Scientist: How does a small protein grip a surface that mixes acidic and basic side chains with aromatic and aliphatic ones? That is the problem posed by this SH3b domain-containing protein from Desulfobacterales.

The target sequence is: MMMKRFTPTIVILLMFMSGTALAERMTVNVSMANVRSGPGNEHGILWKLEKYHPVEILKKQDVWYYFEDFENDKGWIHKSLLTGEPSVIVVKDRCNIRSGPGTQYEIVFTVEKGVPFKVLKKEGEWISIVHADGDKGWVHKNLVW

The starting 63-residue minibinder is: MKNKNIKVKIIPIGARGKYFLLFIRIDDELYEFKVYSEEEFDKIAKKFGLTEEFRKAWESFKR

The predicted pose of the binder on its target:
């Protein structure tokens, strides 16, 4: 914990620290979610997200959430398409998914950048994950967002 | 000169490489394709006259 001095008030110190702690990650919980240009079904679709795609919530407006993804793309998504369950997304091309939590474990398959996974558990620097299609394994935390 | 707002986005589908979703937005028009190979990206790029934009998007996707 770092107590930074702010010129006018102690309350400002606590509010700045809570801002980063309040940034909420959410997860797409439908097979394919529409991302829209504005808060409403009348706004055009920009692209779509696969199940377990993680998003960082920037703003909430009623039932429509404004988010940022791992590539800094932004858009609006209906809150009913999201869950609070943890997820990660691969940020390196040709990412190895292993049978266990360590480089000593065999590679089960490799995945491309942008493949999302639900998090099952964490063990040190390794994360146990499952894809929406059922493929499972372990990935190093530095290979995902 | 025309100043169309063009964005190309490539999304992999499936952990074991089922296909890609290709989104092309030209101003307010969105086009969506399922693409199973780089050769199919090239064909679509030629049809739209967006070869350079597709090349940039593919290179970014592969980084």
């Amino acid at each position: 914990m770092m107590m930074k001095r702010f010129t006018p008030t102690i309350v400002i110190l606590l509010m700045f620290m809570s801002g980063t702690a309040l940034a909420e990650r959410m997860t797409v919980n439908v097979s394919m979610a529409n991302v829209r240009s504005g808060p409403g079904n009348e706004h055009g679709i920009l692209w779509k997200l696969e199940k377990y795609h993680p998003v960082e919530i920037l703003k909430k407006q009623d039932v429509w959430y404004y988010f940022e993804d791992f590539e800094n793309d932004k858009g609006w998504i209906h809150k009913s398409l999201l869950t609070g369950e943890p997820s990660v997304i691969v940020v390196k091309d040709r990412c190895n998914i292993r049978s266990g939590p360590g480089t000593q474990y065999e590679i089960v398959f490799t995945v491309e950048k942008g493949v999302p996974f639900k998090v099952l558990k964490k063990e040190g620097e390794w994360i146990s994950i499952v894809h929406a299609d059922g493929d499972k394994g372990w990935v190093h935390k530095n290979l995902v967002w | 000169m025309k100043n169309k707002n063009i964005k190309v986005k490539i999304i992999p589908i499936g952990a074991r490489g089922k296909y890609f979703l290709l989104f092309i937005r030209i101003d307010d028009e969105l086009y969506e394709f399922k693409v199973y190979s780089e050769e199919e990206f090239d064909k679509i790029a030629k049809k739209f006259g967006l070869t350079e934009e597709f090349r940039k998007a593919w290179e970014s996707f592969k980084r």

Colleague: Charges need partners, and nonpolar surfaces need a matching shape. The structures and every effect on binding here are computed predictions, not measurements. Each step swaps binder residues in the reference, the best design so far.

Scientist: What does Arg63Gln do, at the binder's tail?

Colleague: The predicted effect is positive. Arg63 only grazes target Asp93 and Lys113, whereas Gln63 makes a backbone-to-backbone hydrogen bond with Asp93. The neutral side chain may let the tail settle closer. This becomes the reference.

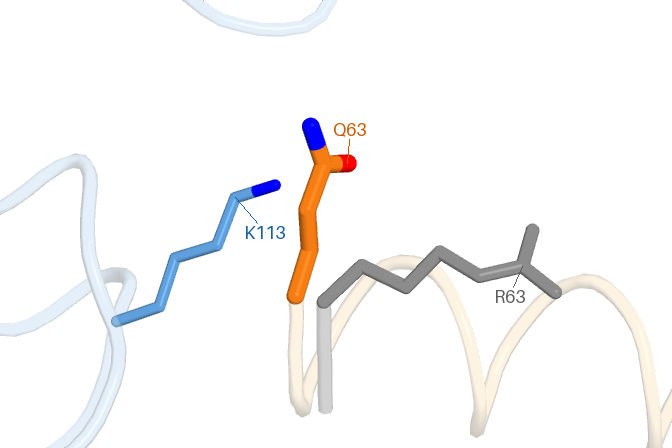
Arg63Gln beside target Lys113, with the old side chain gray, the new one orange and target residues blue. Here and below, any dashes link polar atoms that lie close in one sampled model; the discussion ignores those that don't recur across predictions.

Scientist: And Asp28Glu, in a loop?

Colleague: It is computed to be neutral. Neither acid has a lasting contact with the target, so the extra methylene presumably changes little. Asp28 stays.

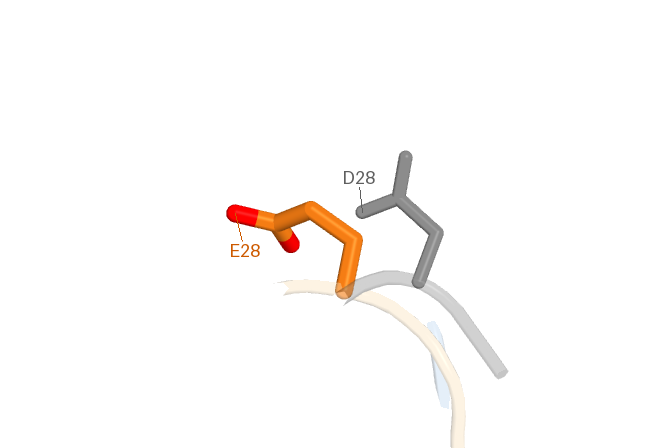
Asp28Glu, with no target residue near enough to draw.

Scientist: What about Lys9Arg in the first strand, with Lys62Trp in the second helix?

Colleague: The predicted effect is strongly negative. Lys9 rests on target Trp47 and forms salt bridges with Asp69, Glu71 and Asp73. Arg9 keeps only Trp47 and Asp73, so equal charge does not ensure equal fit. Trp62 trades a salt bridge with target Asp93 for packing against Glu112. Either loss could matter, and neither swap is kept.

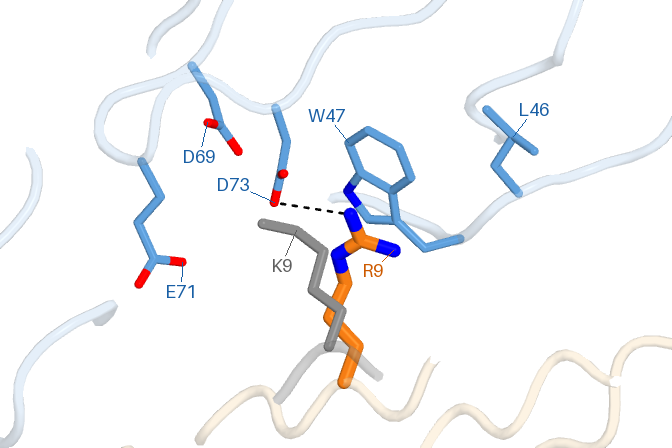
Lys9Arg among target Trp47, Asp69, Glu71 and Asp73.

Scientist: Suppose Lys9Tyr is paired with Arg16Ile, in a loop?

Colleague: That is computed to be highly unfavorable, and is dropped. No reliable binding pose emerges. Arg16 had packed against target Phe109 and paired with Asp135, so both swaps remove a positive charge facing an acid, a plausible cause.

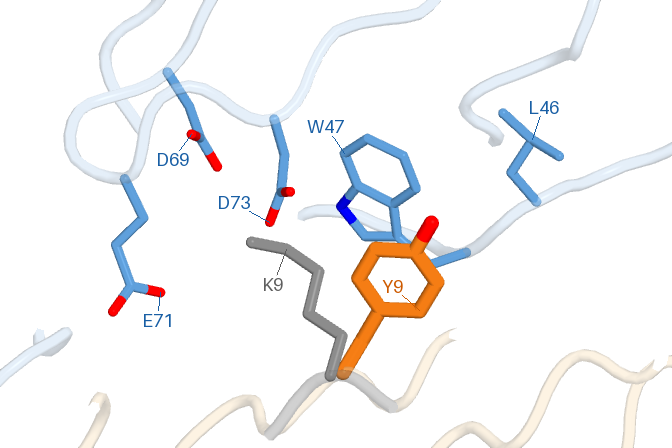
Lys9Tyr with target Trp47, Asp69, Glu71 and Asp73.

Scientist: How do Lys7His and Phe20Leu fare, in the first and second strands?

Colleague: Their predicted effect is positive. His7 replaces a salt bridge to target Asp73 with a hydrogen bond. Leu20 brushes target Glu112, where Phe20 had no consistent contact, and binder Lys62 now also packs against target Asp93. The credit cannot be divided, and both swaps enter the reference.

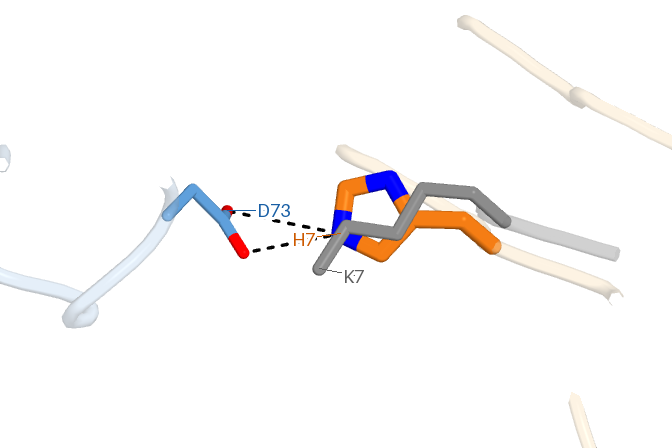
Lys7His next to target Asp73.

Scientist: Take Pro12Leu in the first strand and Ser60Val in the second helix.

Colleague: Together they are computed to be very unfavorable. Pro12 nestles against target Glu112, Gly114 and Val115, and Ser60 has a backbone hydrogen bond to Lys113. The variant cannot be placed with confidence. Leucine may crowd proline's niche, or β-branched valine may disturb the helix. The reference stands.

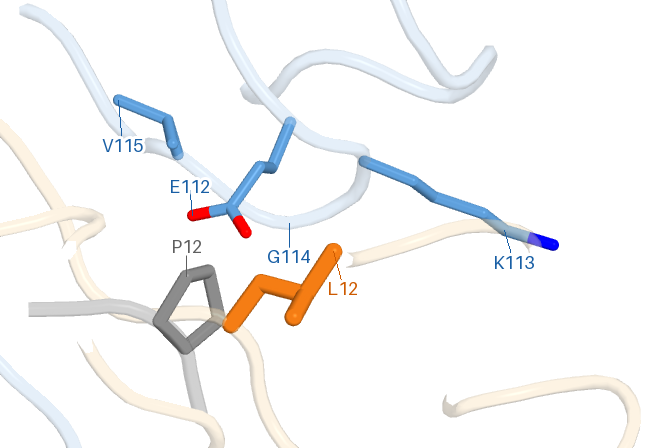
Pro12Leu overlaid on the reference pose, by target Glu112, Gly114 and Val115.

Scientist: What follows from Ala15Ile in a loop and Glu32Phe in the third strand?

Colleague: A large negative predicted effect, with no dependable pose, so both are discarded. Ala15 sits against target His131 and Asp135, with a backbone hydrogen bond to Asp133, and may lack room to grow. Phenylalanine, meanwhile, cannot replace Glu32's salt bridge to target Lys48.

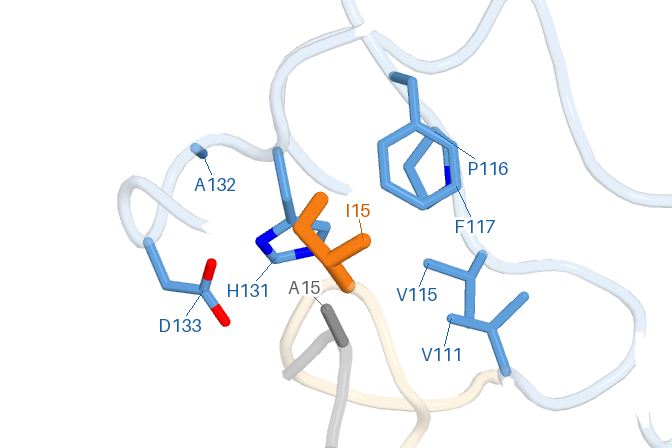
Ala15Ile overlaid on the reference pose, near target Val115, His131 and Asp133.

Scientist: And Lys9Ile with Phe61Leu, in the second helix?

Colleague: The pair is computed to be strongly unfavorable and is not retained. Its placement is uncertain. Isoleucine offers no charge to the acids around Lys9, and leucine lacks the flat ring that Phe61 lays against target Glu112. Either could be responsible.

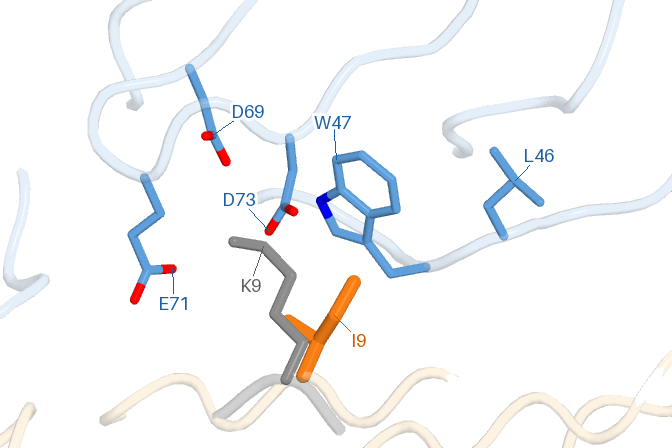
Lys9Ile overlaid on the reference pose, facing target Trp47, Asp69, Glu71 and Asp73.

Scientist: What if Phe61Leu comes with Ile13Leu, in the first strand?

Colleague: The predicted effect is again sharply negative, leaving the reference unchanged. Ile13 packs against target Glu50, and its branching suits a strand. With no trustworthy pose I cannot separate the swaps, though Phe61Leu is a recurring suspect.

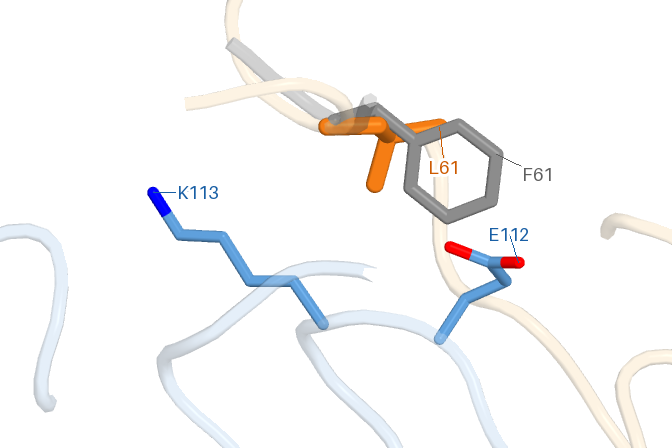
Phe61Leu beside target Glu112 and Lys113.

Scientist: How about Ile13Arg with Gln63Arg?

Colleague: This is computed to be very unfavorable, and is set aside. Arginine might seem a partner for target Glu50, yet no convincing pose appears. Arg63 reverses the swap that brought the hydrogen bond to target Asp93, but the starting design docks with it, so I suspect Arg13 contributes.

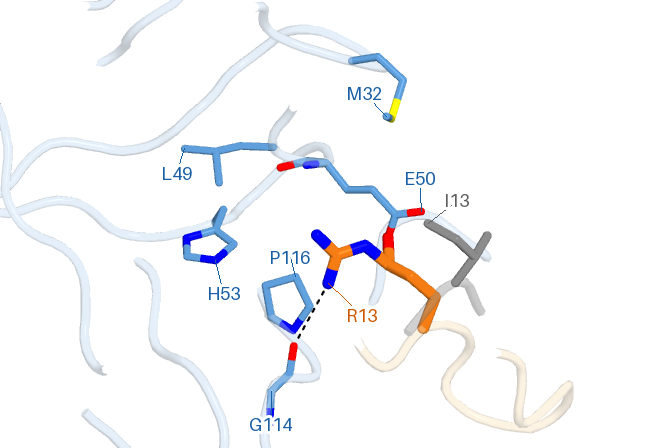
Ile13Arg near target Met32, Glu50 and His53.

Scientist: What do Ser60His and Gln63Asn give?

Colleague: Their predicted effect is strongly negative. His60 keeps the backbone bond to target Lys113 and adds packing and a hydrogen bond with Glu71. However, Asn63 loses the bond to target Asp93 and merely skims Lys113, while binder His7 loses its bond to Asp73. The losses apparently outweigh the gain, so neither swap stays.

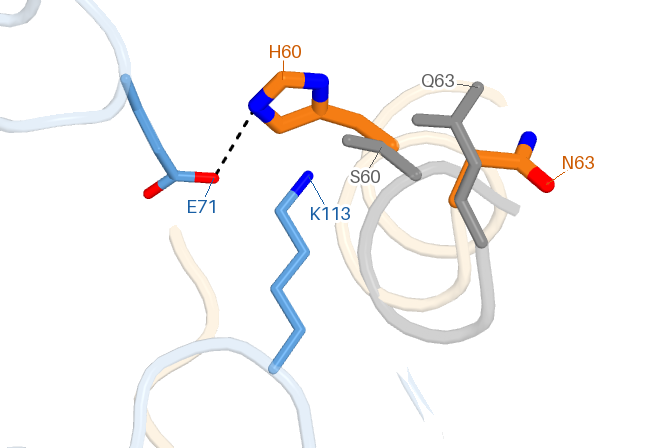
Ser60His and Gln63Asn with target Glu71 and Lys113.

Scientist: And Leu20Phe together with Phe61Leu?

Colleague: They are computed to be highly unfavorable and are rejected. Phe20 packs against target Glu112, but Leu61 leaves it, only brushing Asp93 and Lys113. Binder Lys18 and Lys62 gain salt bridges, while His7 and Ala15 lose hydrogen bonds. A ring at 20 seems no substitute for one at 61.

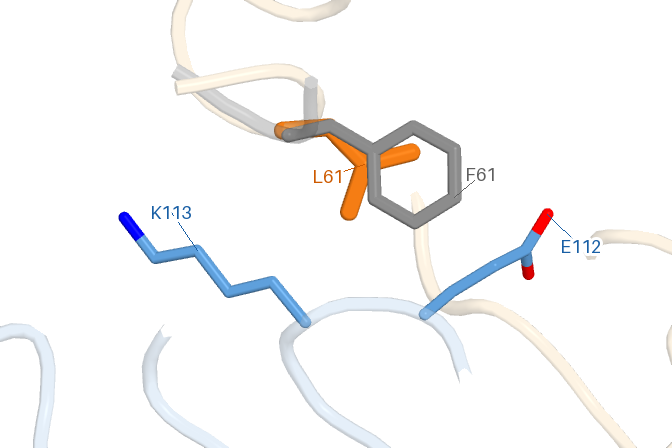
Phe61Leu shown against target Glu112 and Lys113.

Scientist: What about Ala15Asn with Leu30Phe, in the third strand?

Colleague: The predicted effect is negative and large. Asn15 gains a hydrogen bond to target Asp135 but loses the backbone bond to Asp133, and neighboring Arg16 stops packing on target Phe109 and Asp135. Phe30 touches only target Leu46, where Leu30 also reached Ile45. Added bulk may spoil either fit, and the reference holds.

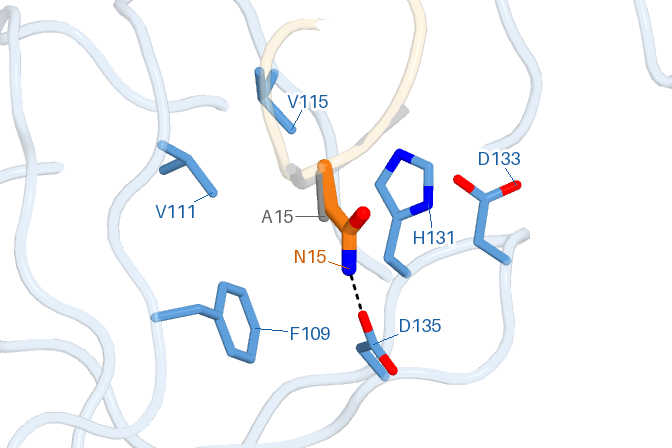
Ala15Asn among target Phe109, His131, Asp133 and Asp135.

Scientist: How do Phe54Met and Ser60Arg do, both in the second helix?

Colleague: They are computed to be favorable, and form the new reference. The contacts do not explain why: position 54 has no regular target contact with either residue, and Arg60 keeps serine's backbone bond to target Lys113. A better-settled helix is one possibility.

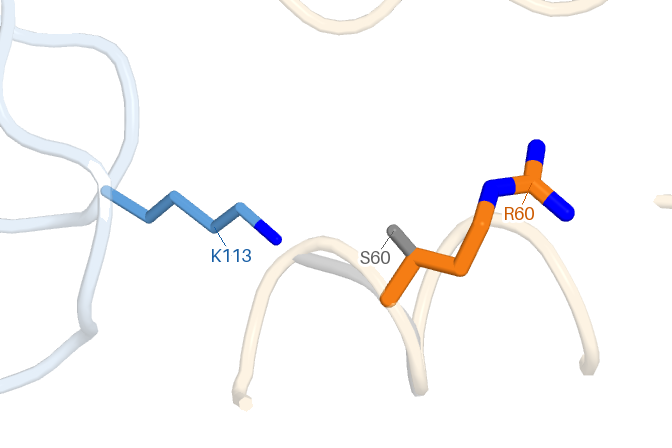
Ser60Arg next to target Lys113.

Scientist: Consider Leu21Met in the second strand, with Glu32Lys.

Colleague: The predicted effect is heavily negative, with no credible pose, so neither is adopted. Leu21 had packed against target Met32. Methionine preserves that nonpolar character, whereas binder Lys32 would face target Lys48, turning attraction into repulsion. That seems the likelier cause.

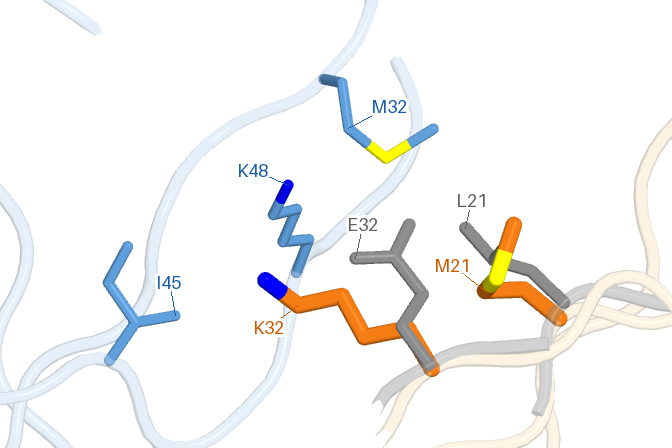
Glu32Lys and Leu21Met overlaid on the reference pose, with target Met32, Ile45 and Lys48.

Scientist: And Arg16Lys with Arg25Lys, in the second strand?

Colleague: The predicted effect is negligible. Lys16 preserves the packing on target Phe109 and the salt bridge to Asp135, and Lys25 still lies against Leu46, although binder His7 loses its packing on Asp73. Either long, basic side chain appears adequate. The reference keeps its arginines.

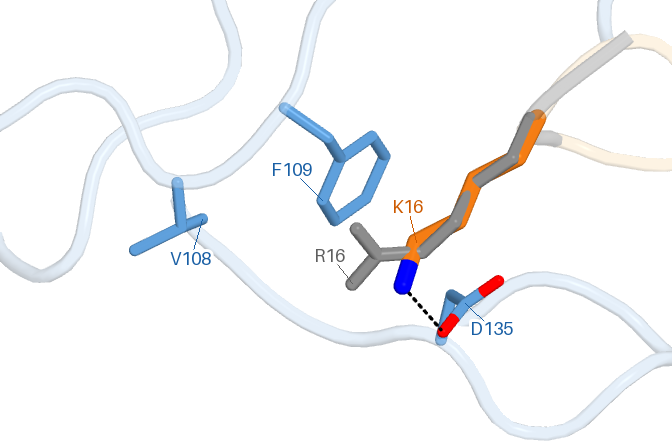
Arg16Lys by target Val108, Phe109 and Asp135.

Scientist: What happens with His7Glu and Phe61Tyr?

Colleague: They are computed to be strongly unfavorable. His7 contacts target Trp47 and Asp73, whereas Glu7 engages neither, plausibly repelled by the acid. Tyr61 hydrogen-bonds to target Glu112 in place of packing on Glu112 and Lys113, and binder Gln63 loses its bond to Asp93. Both swaps are dropped.

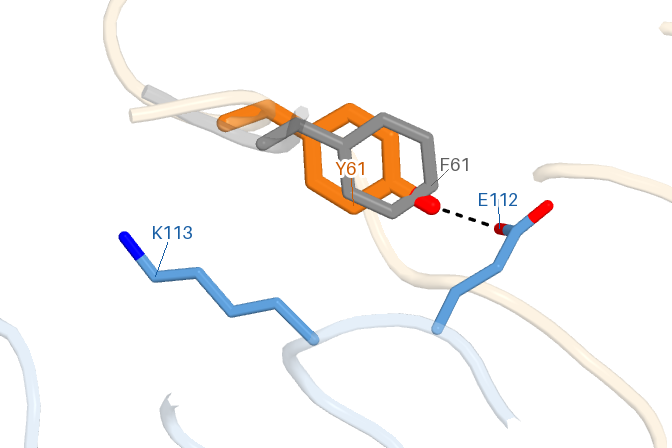
Phe61Tyr with target Glu112 and Lys113.

Scientist: And Glu32Asp with Phe61Ile?

Colleague: Their predicted effect is very negative, and the reference remains. No pose is well defined. Aspartate may be too short to reach target Lys48, and isoleucine may cover Glu112 and Lys113 less well than a ring.

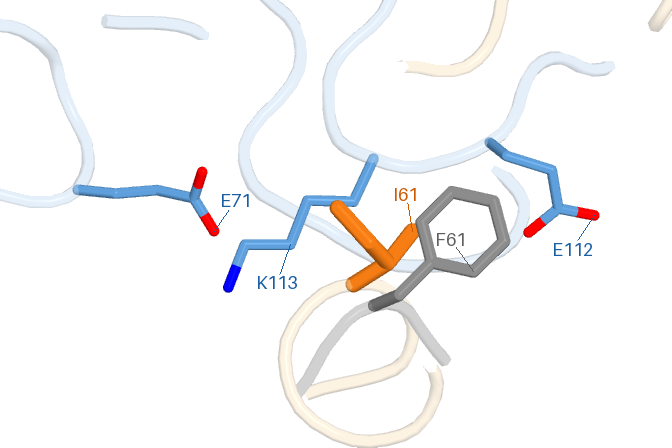
Phe61Ile near target Glu71, Glu112 and Lys113.

Scientist: What of Pro12Tyr with Ile13Asn?

Colleague: That is computed to be highly unfavorable, again without a reliable pose, and is not kept. Tyrosine may overfill the space by target Gly114 and Val115, while asparagine gives up the nonpolar surface that Ile13 presents to Glu50.

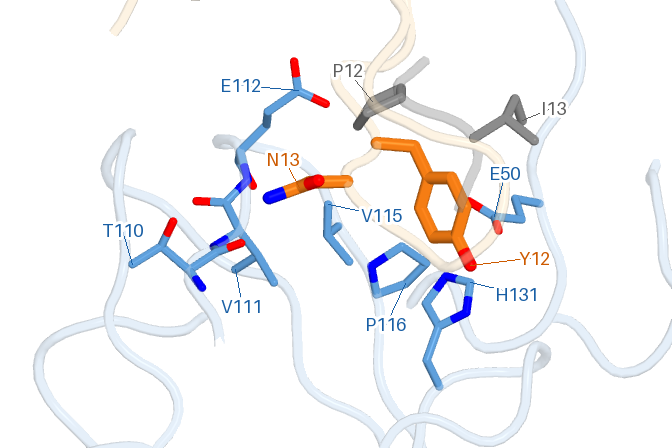
Pro12Tyr and Ile13Asn overlaid on the reference pose, near target Glu50, Glu112 and Val115.

Scientist: Which design comes out best overall?

Colleague: The one carrying Lys7His, Phe20Leu, Phe54Met, Ser60Arg and Arg63Gln. It is predicted to be far better than the start, with a confidently modelled interface.

Its sequence is: MKNKNIHVKIIPIGARGKYLLLFIRIDDELYEFKVYSEEEFDKIAKKFGLTEEMRKAWERFKQ

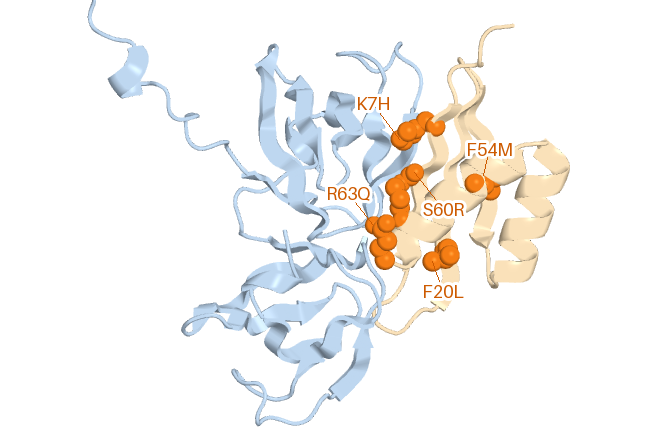
The final complex, with the target pale blue, the binder pale orange and the changed side chains as orange spheres.

Scientist: So what does this target want from a binder?

Colleague: The predictions favor matched charges: Lys9 in the target's Asp69, Glu71 and Asp73 cluster, with His7 alongside, Glu32 opposite target Lys48, and arginine or lysine at 16 for target Asp135. They favor compact Pro12 and Ala15, with Ile13 between them. Binder Leu21, Phe23, Arg25 and Leu30 supply packing against target Met32 and the stretch from Ile45 to Lys48. At the binder's tail, the preferred arrangement lays Phe61 on target Glu112 and Lys113, with Arg60 bonding to Lys113, and Lys62 and Gln63 holding Asp93.

The predictions argue against facing like charges, adding bulk at 12 or 15, and replacing Lys9, Ile13, Glu32 or Phe61, even with close relatives. Those warnings all come from paired swaps, so blame for any single residue remains an inference.